Q: The target is a transposase from Gammaproteobacteria, possibly just one domain of it: MAQHLTDKDIENIVELLDYWPLDQKLTWELLCNAIELQLEFVPAPTRQTLQKYVRIKNAYDQCKKPKSTRVKSNPTQKLPPSLKIAQTRIEALEVKNARLEKENAMLLEQFVVWQYNAHKYGLSIAKLNEPMSKKSSD

The starting binder is a 117-residue nanobody: DVQLVESGGGVVQPGGSLRLSCVASGYDSVLINQGWYRQAPGKEREKVAHIILSGNTEYADSAKGRFTISRDESKNTVYLQMNSLRPEDTAAYYCRAGLVGSSKPYWGQGTLVTVSS

Backbone model:
């Protein structure tokens, strides 16, 4: 079902973007084709659906304009095939790590804001740490 | 080009087990999706299972609980462990791979699995 993406769907799509070849053009249309053919996600989600997910959008933007040299630390083209495969995996892992670090930093920043507002409006740390109730309201 | 070589097929009695292997070679990028399809005589080819580079797996309903897909990256090999085999599992089993940056999937030549008494 392509109307709503599961967390697993998002993870797979983001990973496809993290491994996108540096020498290949990326467009939303090419991504949709790759999702269908390479991930066996049939039918592929629409561009509009993909763009609704922040993680996918961020991965796409990071891949579309890799102006940062962080993503490509050593683009050596004289490596044997086995070493070239390893280099590709290392580069993709570095892209993924950078993305996850950014996501973690954003979450921590939001958490700090929530802690500040909780304190400002009188909500104690003990209250914040209370276990979640399974009961609905009432 | 990606080359996929299946092995491990054979004849087994109902209730038995087989482990299929698919060795991948001939590429200088990354296989994002590796999996197994099967085709019984006179039937359409159907998906059995796949594993994504992330580790996420997907199984056809007919395979859930009986088949397990796994990957050994050190050997560039994907396995399909098939347990509790039934006569309706009789088919040619094909390895399939998606290579990042490729416009087409890659297929192996297939390995035959026969489940009969």
């Amino acid at each position: 079902m392509a109307q709503h993406l599961t967390d697993k769907d998002i993870e797979n799509i983001v990973e496809l973007l993290d491994y996108w070849p540096l020498d290949q053009k990326l467009t939303w249309e090419l991504l949709c084709n790759a999702i269908e053919l390479q991930l066996e996600f049939v039918p592929a989600p629409t561009r509009q659906t993909l763009q609704k997910y922040v993680r996918i959008k961020n991965a796409y933007d990071q891949c579309k304009k890799p102006k940062s040299t962080r993503v490509k630390s050593n683009p050596t083209q004289k490596l044997p095939p086995s070493l070239k495969i390893a280099q590709t995996r290392i580069e993709a892992l570095e892209v993924k790590n950078a993305r996850l670090e950014k996501e973690n930093a954003m979450l921590l920043e939001q958490f700090v804001v929530w802690q500040y507002n909780a304190h400002k409006y009188g909500l104690s740390i003990a209250k914040l740490n209370e276990p979640m109730s399974k009961k609905s309201s009432d | 080009d990606v080359q996929l070589v299946e092995s491990g097929g054979g004849v087994v009695q109902p209730g038995g087990s087989l482990r299929l292997s698919c060795v991948a070679s001939g590429y200088d990028s990354v296989l994002i999706n590796q999996g197994w399809y099967r085709q019984a005589p006179g039937k359409e080819r159907e998906k059995v299972a796949h594993i994504i580079l992330s580790g996420n797996t997907e199984y056809a309903d007919s395979a859930k609980g009986r088949f397990t897909i796994s990957r050994d990256e050190s050997k560039n090999t994907v396995y399909l462990q098939m347990n509790s085999l039934r006569p309706e599992d009789t088919a040619a089993y094909y390895c399939r791979a998606g290579l990042v940056g490729s416009s087409k999937p890659y297929w192996g030549q297939g390995t035959l699995v026969t489940v009969s008494s």

Where do they meet?

A: Mostly on the target's helices. The binder's CDR2 faces target Lys8, Glu11, Asn12 and Glu15, while CDR1 reaches Tyr19, Lys84 and Ile85. CDR3 runs past target Gln24, Leu37 and Gln38, and binder Asn33, Tyr37, Lys47, His50 and Arg96 surround the target's loop residue Glu40. Numbering is sequential along each chain, with no antibody scheme. All structures and binding outcomes here are computed, not measured.

Q: Is binding impaired by E58Y+S102A?

A: Not at all; it's predicted to be enhanced, making this the best design so far. In CDR2, Glu58 has no steady contact, whereas Tyr58 hydrogen-bonds to target Asn12. In CDR3, Ala102 keeps serine's backbone hydrogen bond to target Gln38, which needs no side-chain hydroxyl. This trial alone cannot divide the credit.

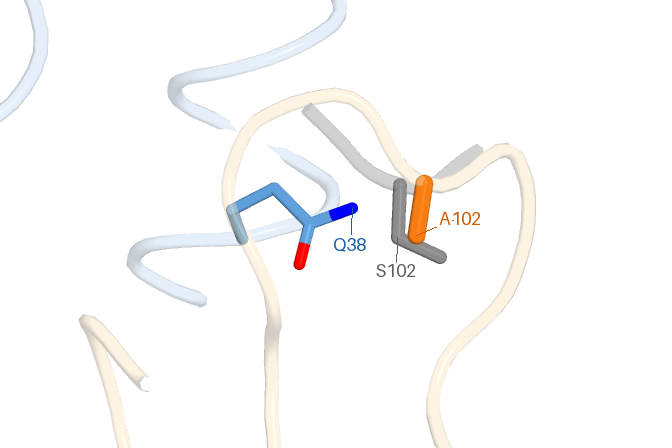
S102A beside target Gln38, with the old side chain gray, the new one orange and target residues blue. Each close-up shows one of several predicted models, with close polar atoms joined by dashes; the text goes by what most predictions agree on, which may be fewer bonds.

Q: How does S29D alter the interaction?

A: The predicted interaction is diminished, so Ser29 stays. This CDR1 serine only grazes target Ile85, and aspartate finds no lasting partner. Binder His50 also loses its hydrogen bond to target Glu40. An unpaired charge may be the cost, though the contacts don't settle it.

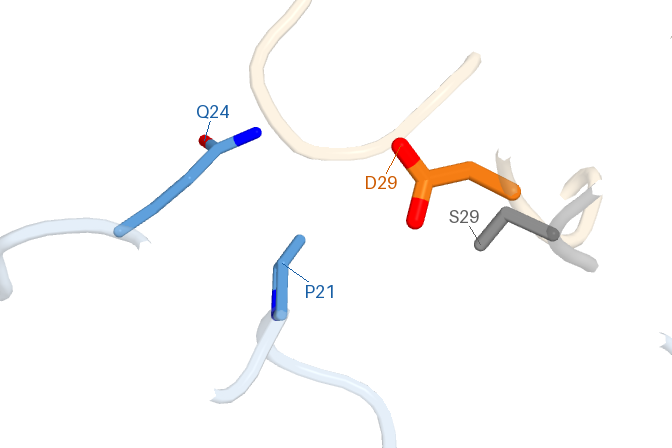
S29D, shown with target Pro21 and Gln24.

Q: Is Y58F+S103T predicted to strengthen or weaken binding?

A: To weaken it greatly, with no reliable pose emerging. Phenylalanine lacks the hydroxyl that lets Tyr58 hydrogen-bond to target Asn12, a plausible cause. But threonine also adds a branch in CDR3, where Ser103 brushes target Leu37, so neither mutation can be singled out.

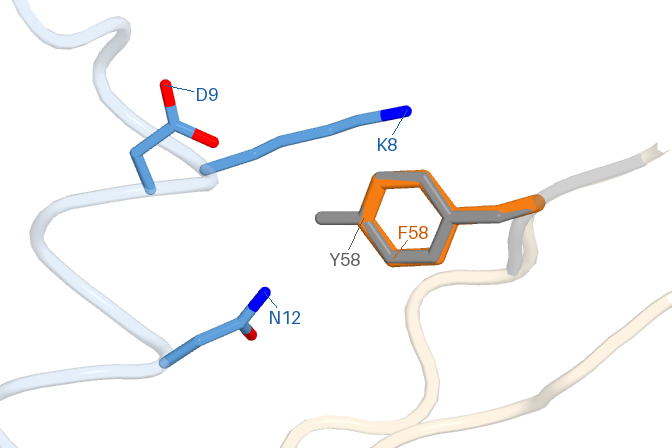
Y58F laid onto the earlier design's pose, near target Lys8, Asp9 and Asn12.

Q: Does S54D+P105D impair binding?

A: Yes, severely in the prediction, which gives no trustworthy complex. Binder Ser54 hydrogen-bonds to target Asn12 and lies against Glu11 and Glu15, acids likely to repel an aspartate. The other aspartate replaces CDR3's Pro105, a nonpolar contact with target Leu37. Either could hurt.

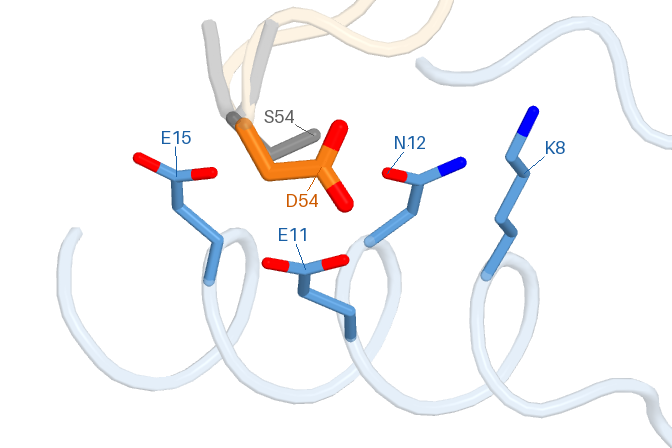
S54D laid onto the earlier design's pose, among target Lys8, Glu11, Asn12 and Glu15.

Q: What does N56P+V100T do to the interaction?

A: It is sharply diminished in the model, and no convincing pose remains. In CDR2, Asn56 rests on target Lys8 and hydrogen-bonds to Glu11 and Asn12, bonds that proline's ring cannot supply. In CDR3, Val100 nestles against target Leu16, Tyr19 and Trp20, a hydrophobic patch where threonine's hydroxyl may fit poorly. Their effects aren't separable.

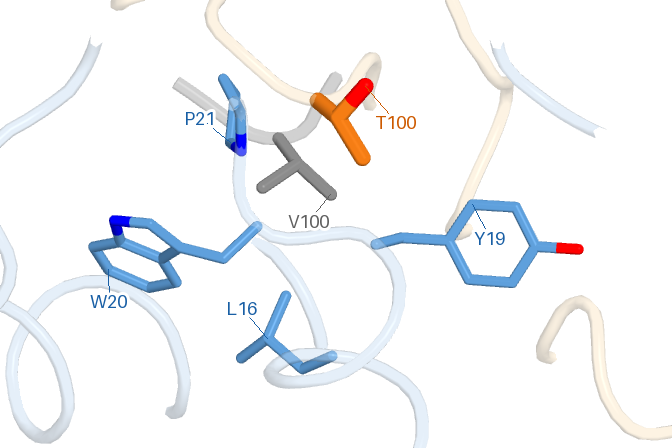
V100T with target Leu16, Tyr19, Trp20 and Pro21.

Q: Should D28N+S29D strengthen or weaken binding?

A: It is predicted to weaken it. Neutralizing binder Asp28 removes its salt bridge to target Lys84, and Asn28 and Asp29 merely skim target Ile85. Moving the charge along CDR1 does not restore the pairing. Since S29D is unfavorable alone, the lost bridge's own cost is unclear.

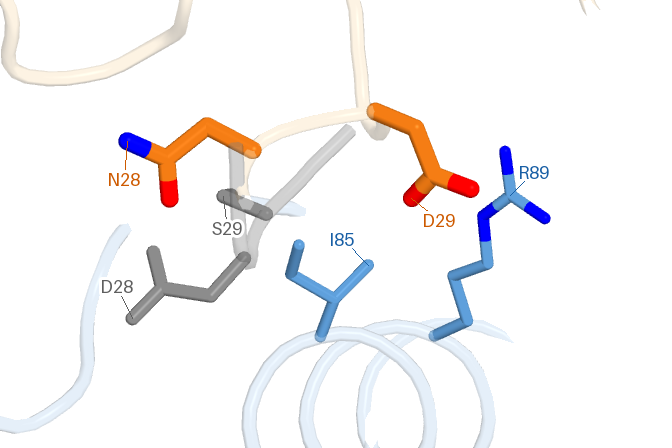
D28N+S29D near target Ile85 and Arg89, with the old binder laid onto the new pose.

Q: Is binding impaired by the reversion A102S?

A: Yes, it's predicted to be impaired. Both residues make the backbone hydrogen bond to target Gln38, but with serine, binder His50 loses its bond to target Glu40 and Val100 leaves target Leu16. This isolates a preference for Ala102 when Tyr58 is present, perhaps through the way CDR3 sits.

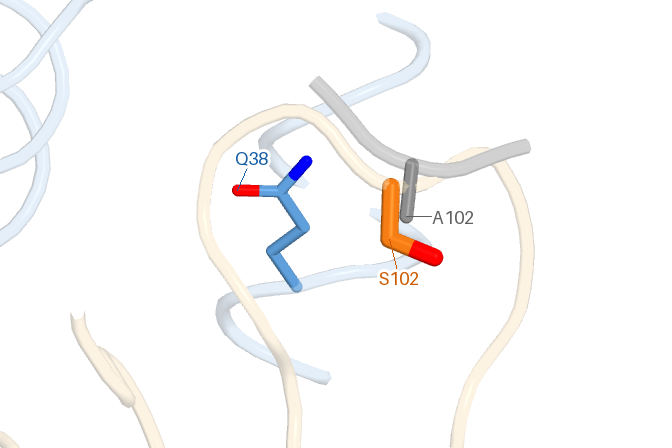
A102S beside target Gln38.

Q: How does L53I change the interaction?

A: It leaves the predicted interaction essentially unaltered, and Leu53 is kept. Both CDR2 side chains lie on target Glu15 and Tyr19, although isoleucine misses Arg89. The spot seems to accept either hydrophobic shape.

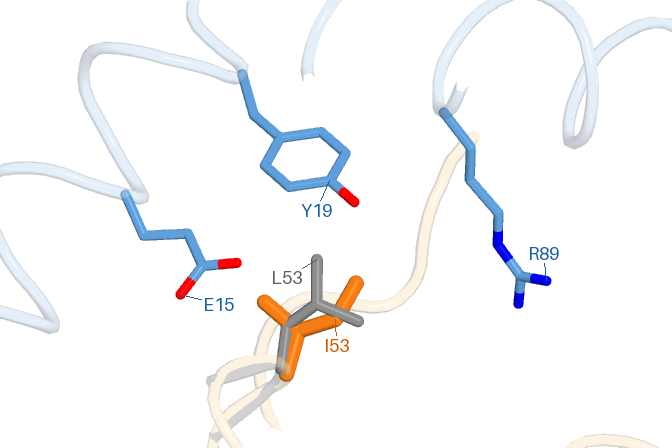
L53I with target Glu15, Tyr19 and Arg89.

Q: Is S54N predicted to strengthen or weaken binding?

A: To strengthen it, and it joins the best design so far. Asn54 keeps the hydrogen bond to target Asn12 and leans on Glu15, giving up serine's contact with Glu11 and backbone bond to Glu15. A longer, neutral amide may fit this acidic surface better, though the exchange of contacts doesn't fully explain the gain.

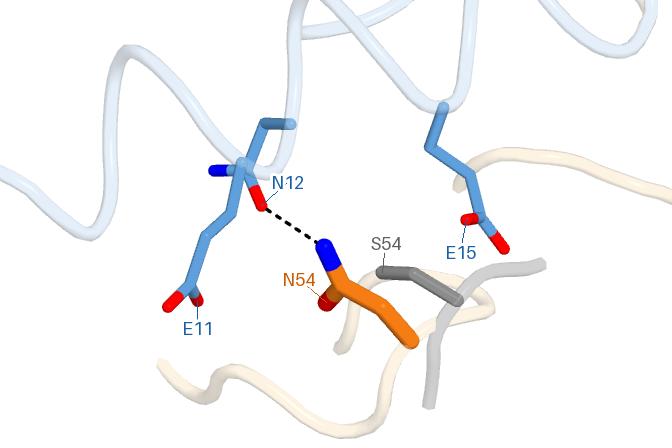
S54N with target Glu11, Asn12 and Glu15.

Q: Does R96L impair binding?

A: No, predicted binding is preserved, and without a gain Arg96 stays. This CDR3 arginine forms a salt bridge with target Glu40 and a hydrogen bond to the backbone of Leu37; leucine only rests against Glu40. New hydrogen bonds, from binder Lys47 to the target's Glu40 backbone and from Gly101's backbone to target Gln38, may compensate.

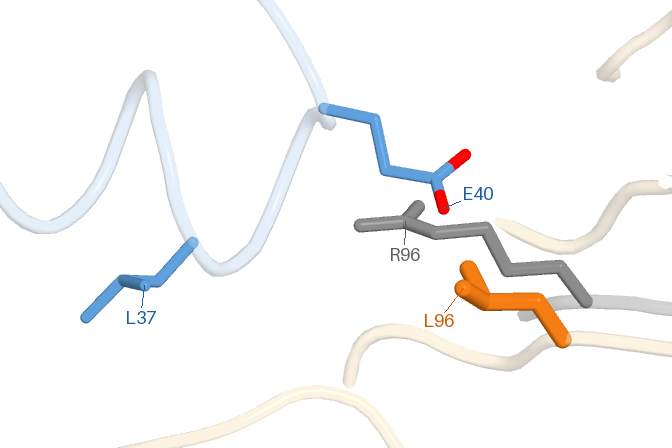
R96L with target Leu37 and Glu40.

Q: State how I52H+L53H alters the interaction.

A: The modelled interaction is diminished. Binder Ile52 sits against target Asn12, and Leu53 against Tyr19. The histidines keep those contacts and both hydrogen-bond to target Glu15, but binder Asn33 loses its bond to the backbone of target Gln38. Polar groups pay to shed water, so the added bonds may not make up for the hydrophobic side chains they replace.

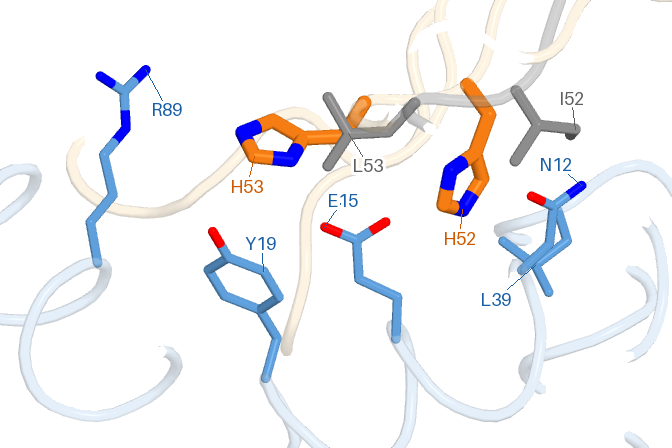
I52H+L53H with target Asn12, Glu15, Tyr19, Leu39 and Arg89.

Q: Is N54D expected to strengthen or weaken binding?

A: To weaken it drastically; no dependable pose is predicted. Aspartate is nearly the same shape as Asn54, which bonds to target Asn12 and touches Glu15, but it is negative and has no amide donor. Repulsion from target Glu11 and Glu15 is the likely reason, and would also fit S54D+P105D.

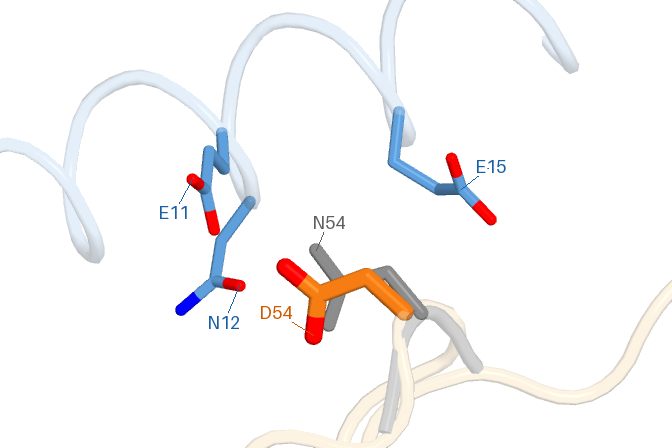
N54D laid onto the earlier design's pose, near target Glu11, Asn12 and Glu15.

Q: Is binding impaired by L99V?

A: No, the prediction has it preserved, and Leu99 remains. This CDR3 position hydrogen-bonds to target Gln38 through its backbone, which valine does equally, so the smaller side chain seems to matter little.

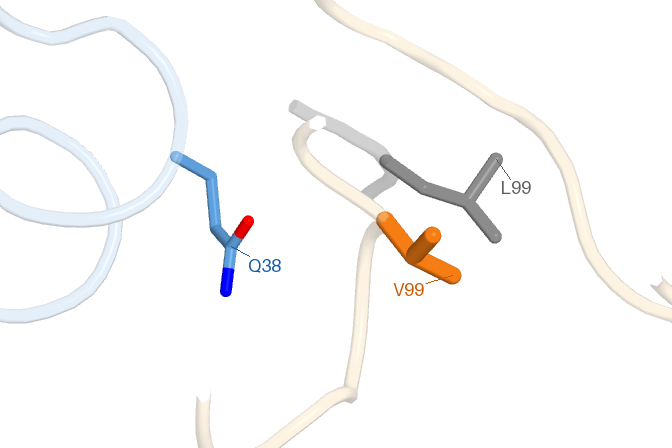
L99V beside target Gln38.

Q: How does N56S+V100I affect the interaction?

A: It is greatly diminished in the prediction. The shorter Ser56 holds none of Asn56's contacts with target Lys8, Glu11 and Asn12. Ile100 keeps target Trp20 and Pro21 but loses valine's Leu16 and Tyr19. Both variants that alter this pair fare far worse, though neither shows which position matters more.

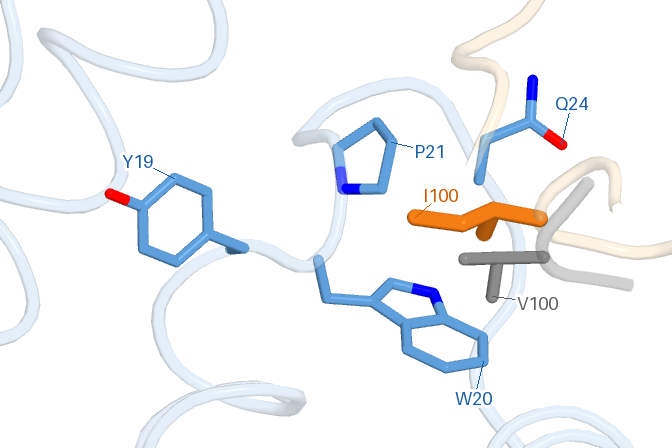
V100I near target Tyr19, Trp20, Pro21 and Gln24, with the old binder laid onto the new pose.

Q: Is I52L+G98A predicted to strengthen or weaken binding?

A: To strengthen it, so both mutations are kept. Leu52 retains isoleucine's contact with target Asn12 and also reaches Leu39. In CDR3, Ala98 settles against target Gln38, which glycine hardly touches, while a backbone bond to Gln38 passes from binder Leu99 to Gly101. Snugger packing is a plausible cause, but the credit can't be split.

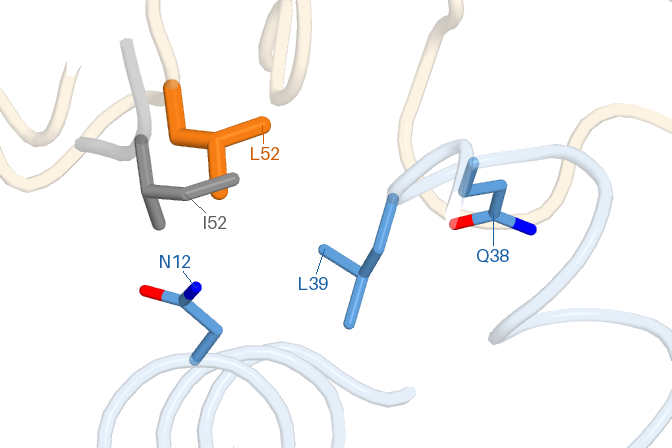
I52L with target Asn12, Gln38 and Leu39.

Q: Which design is best overall?

A: The one carrying I52L+S54N+E58Y+G98A+S102A. Its predicted binding is far better than the starting design's, with moderate confidence in the modelled interface. Its sequence is: DVQLVESGGGVVQPGGSLRLSCVASGYDSVLINQGWYRQAPGKEREKVAHILLNGNTYYADSAKGRFTISRDESKNTVYLQMNSLRPEDTAAYYCRAALVGASKPYWGQGTLVTVSS

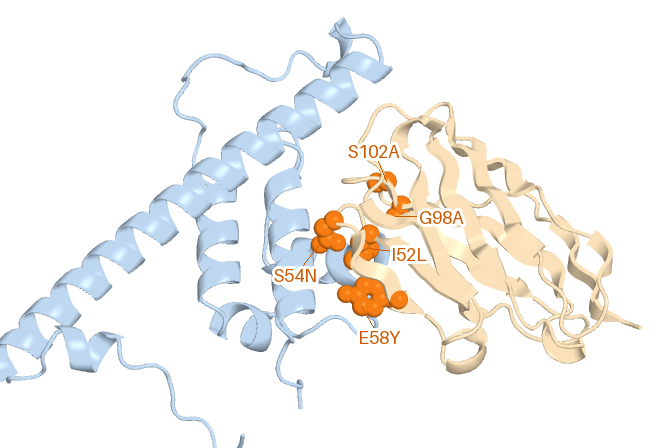
The whole final complex, with the target pale blue, the binder pale orange and side chains that differ from the start as orange spheres.

Q: What does this target want from a binder?

A: The predictions favor neutral hydrogen-bonding side chains around target Asn12, supplied by binder Asn54, Asn56 and Tyr58. They favor hydrophobic ones at binder 52, against target Leu39, and at 30, 53 and 100, around target Tyr19. Near target Gln38, CDR3 bonds through its backbone, and the best design has small alanines at 98 and 102. Target Glu40 takes hydrogen bonds from binder Asn33, Tyr37 and His50, while target Lys84 and Arg89 pair with binder Asp28 and Glu73. Binder positions 53, 96 and 99 tolerate the substitutions tried singly.

Above all, the predictions argue against aspartate at binder 54, beside the target's glutamates. They also disfavor aspartate at 29, serine at 102 and histidines together at 52 and 53. Changing Asn56 and Val100, or removing Tyr58's hydroxyl, looks risky, although that evidence comes only from paired mutations.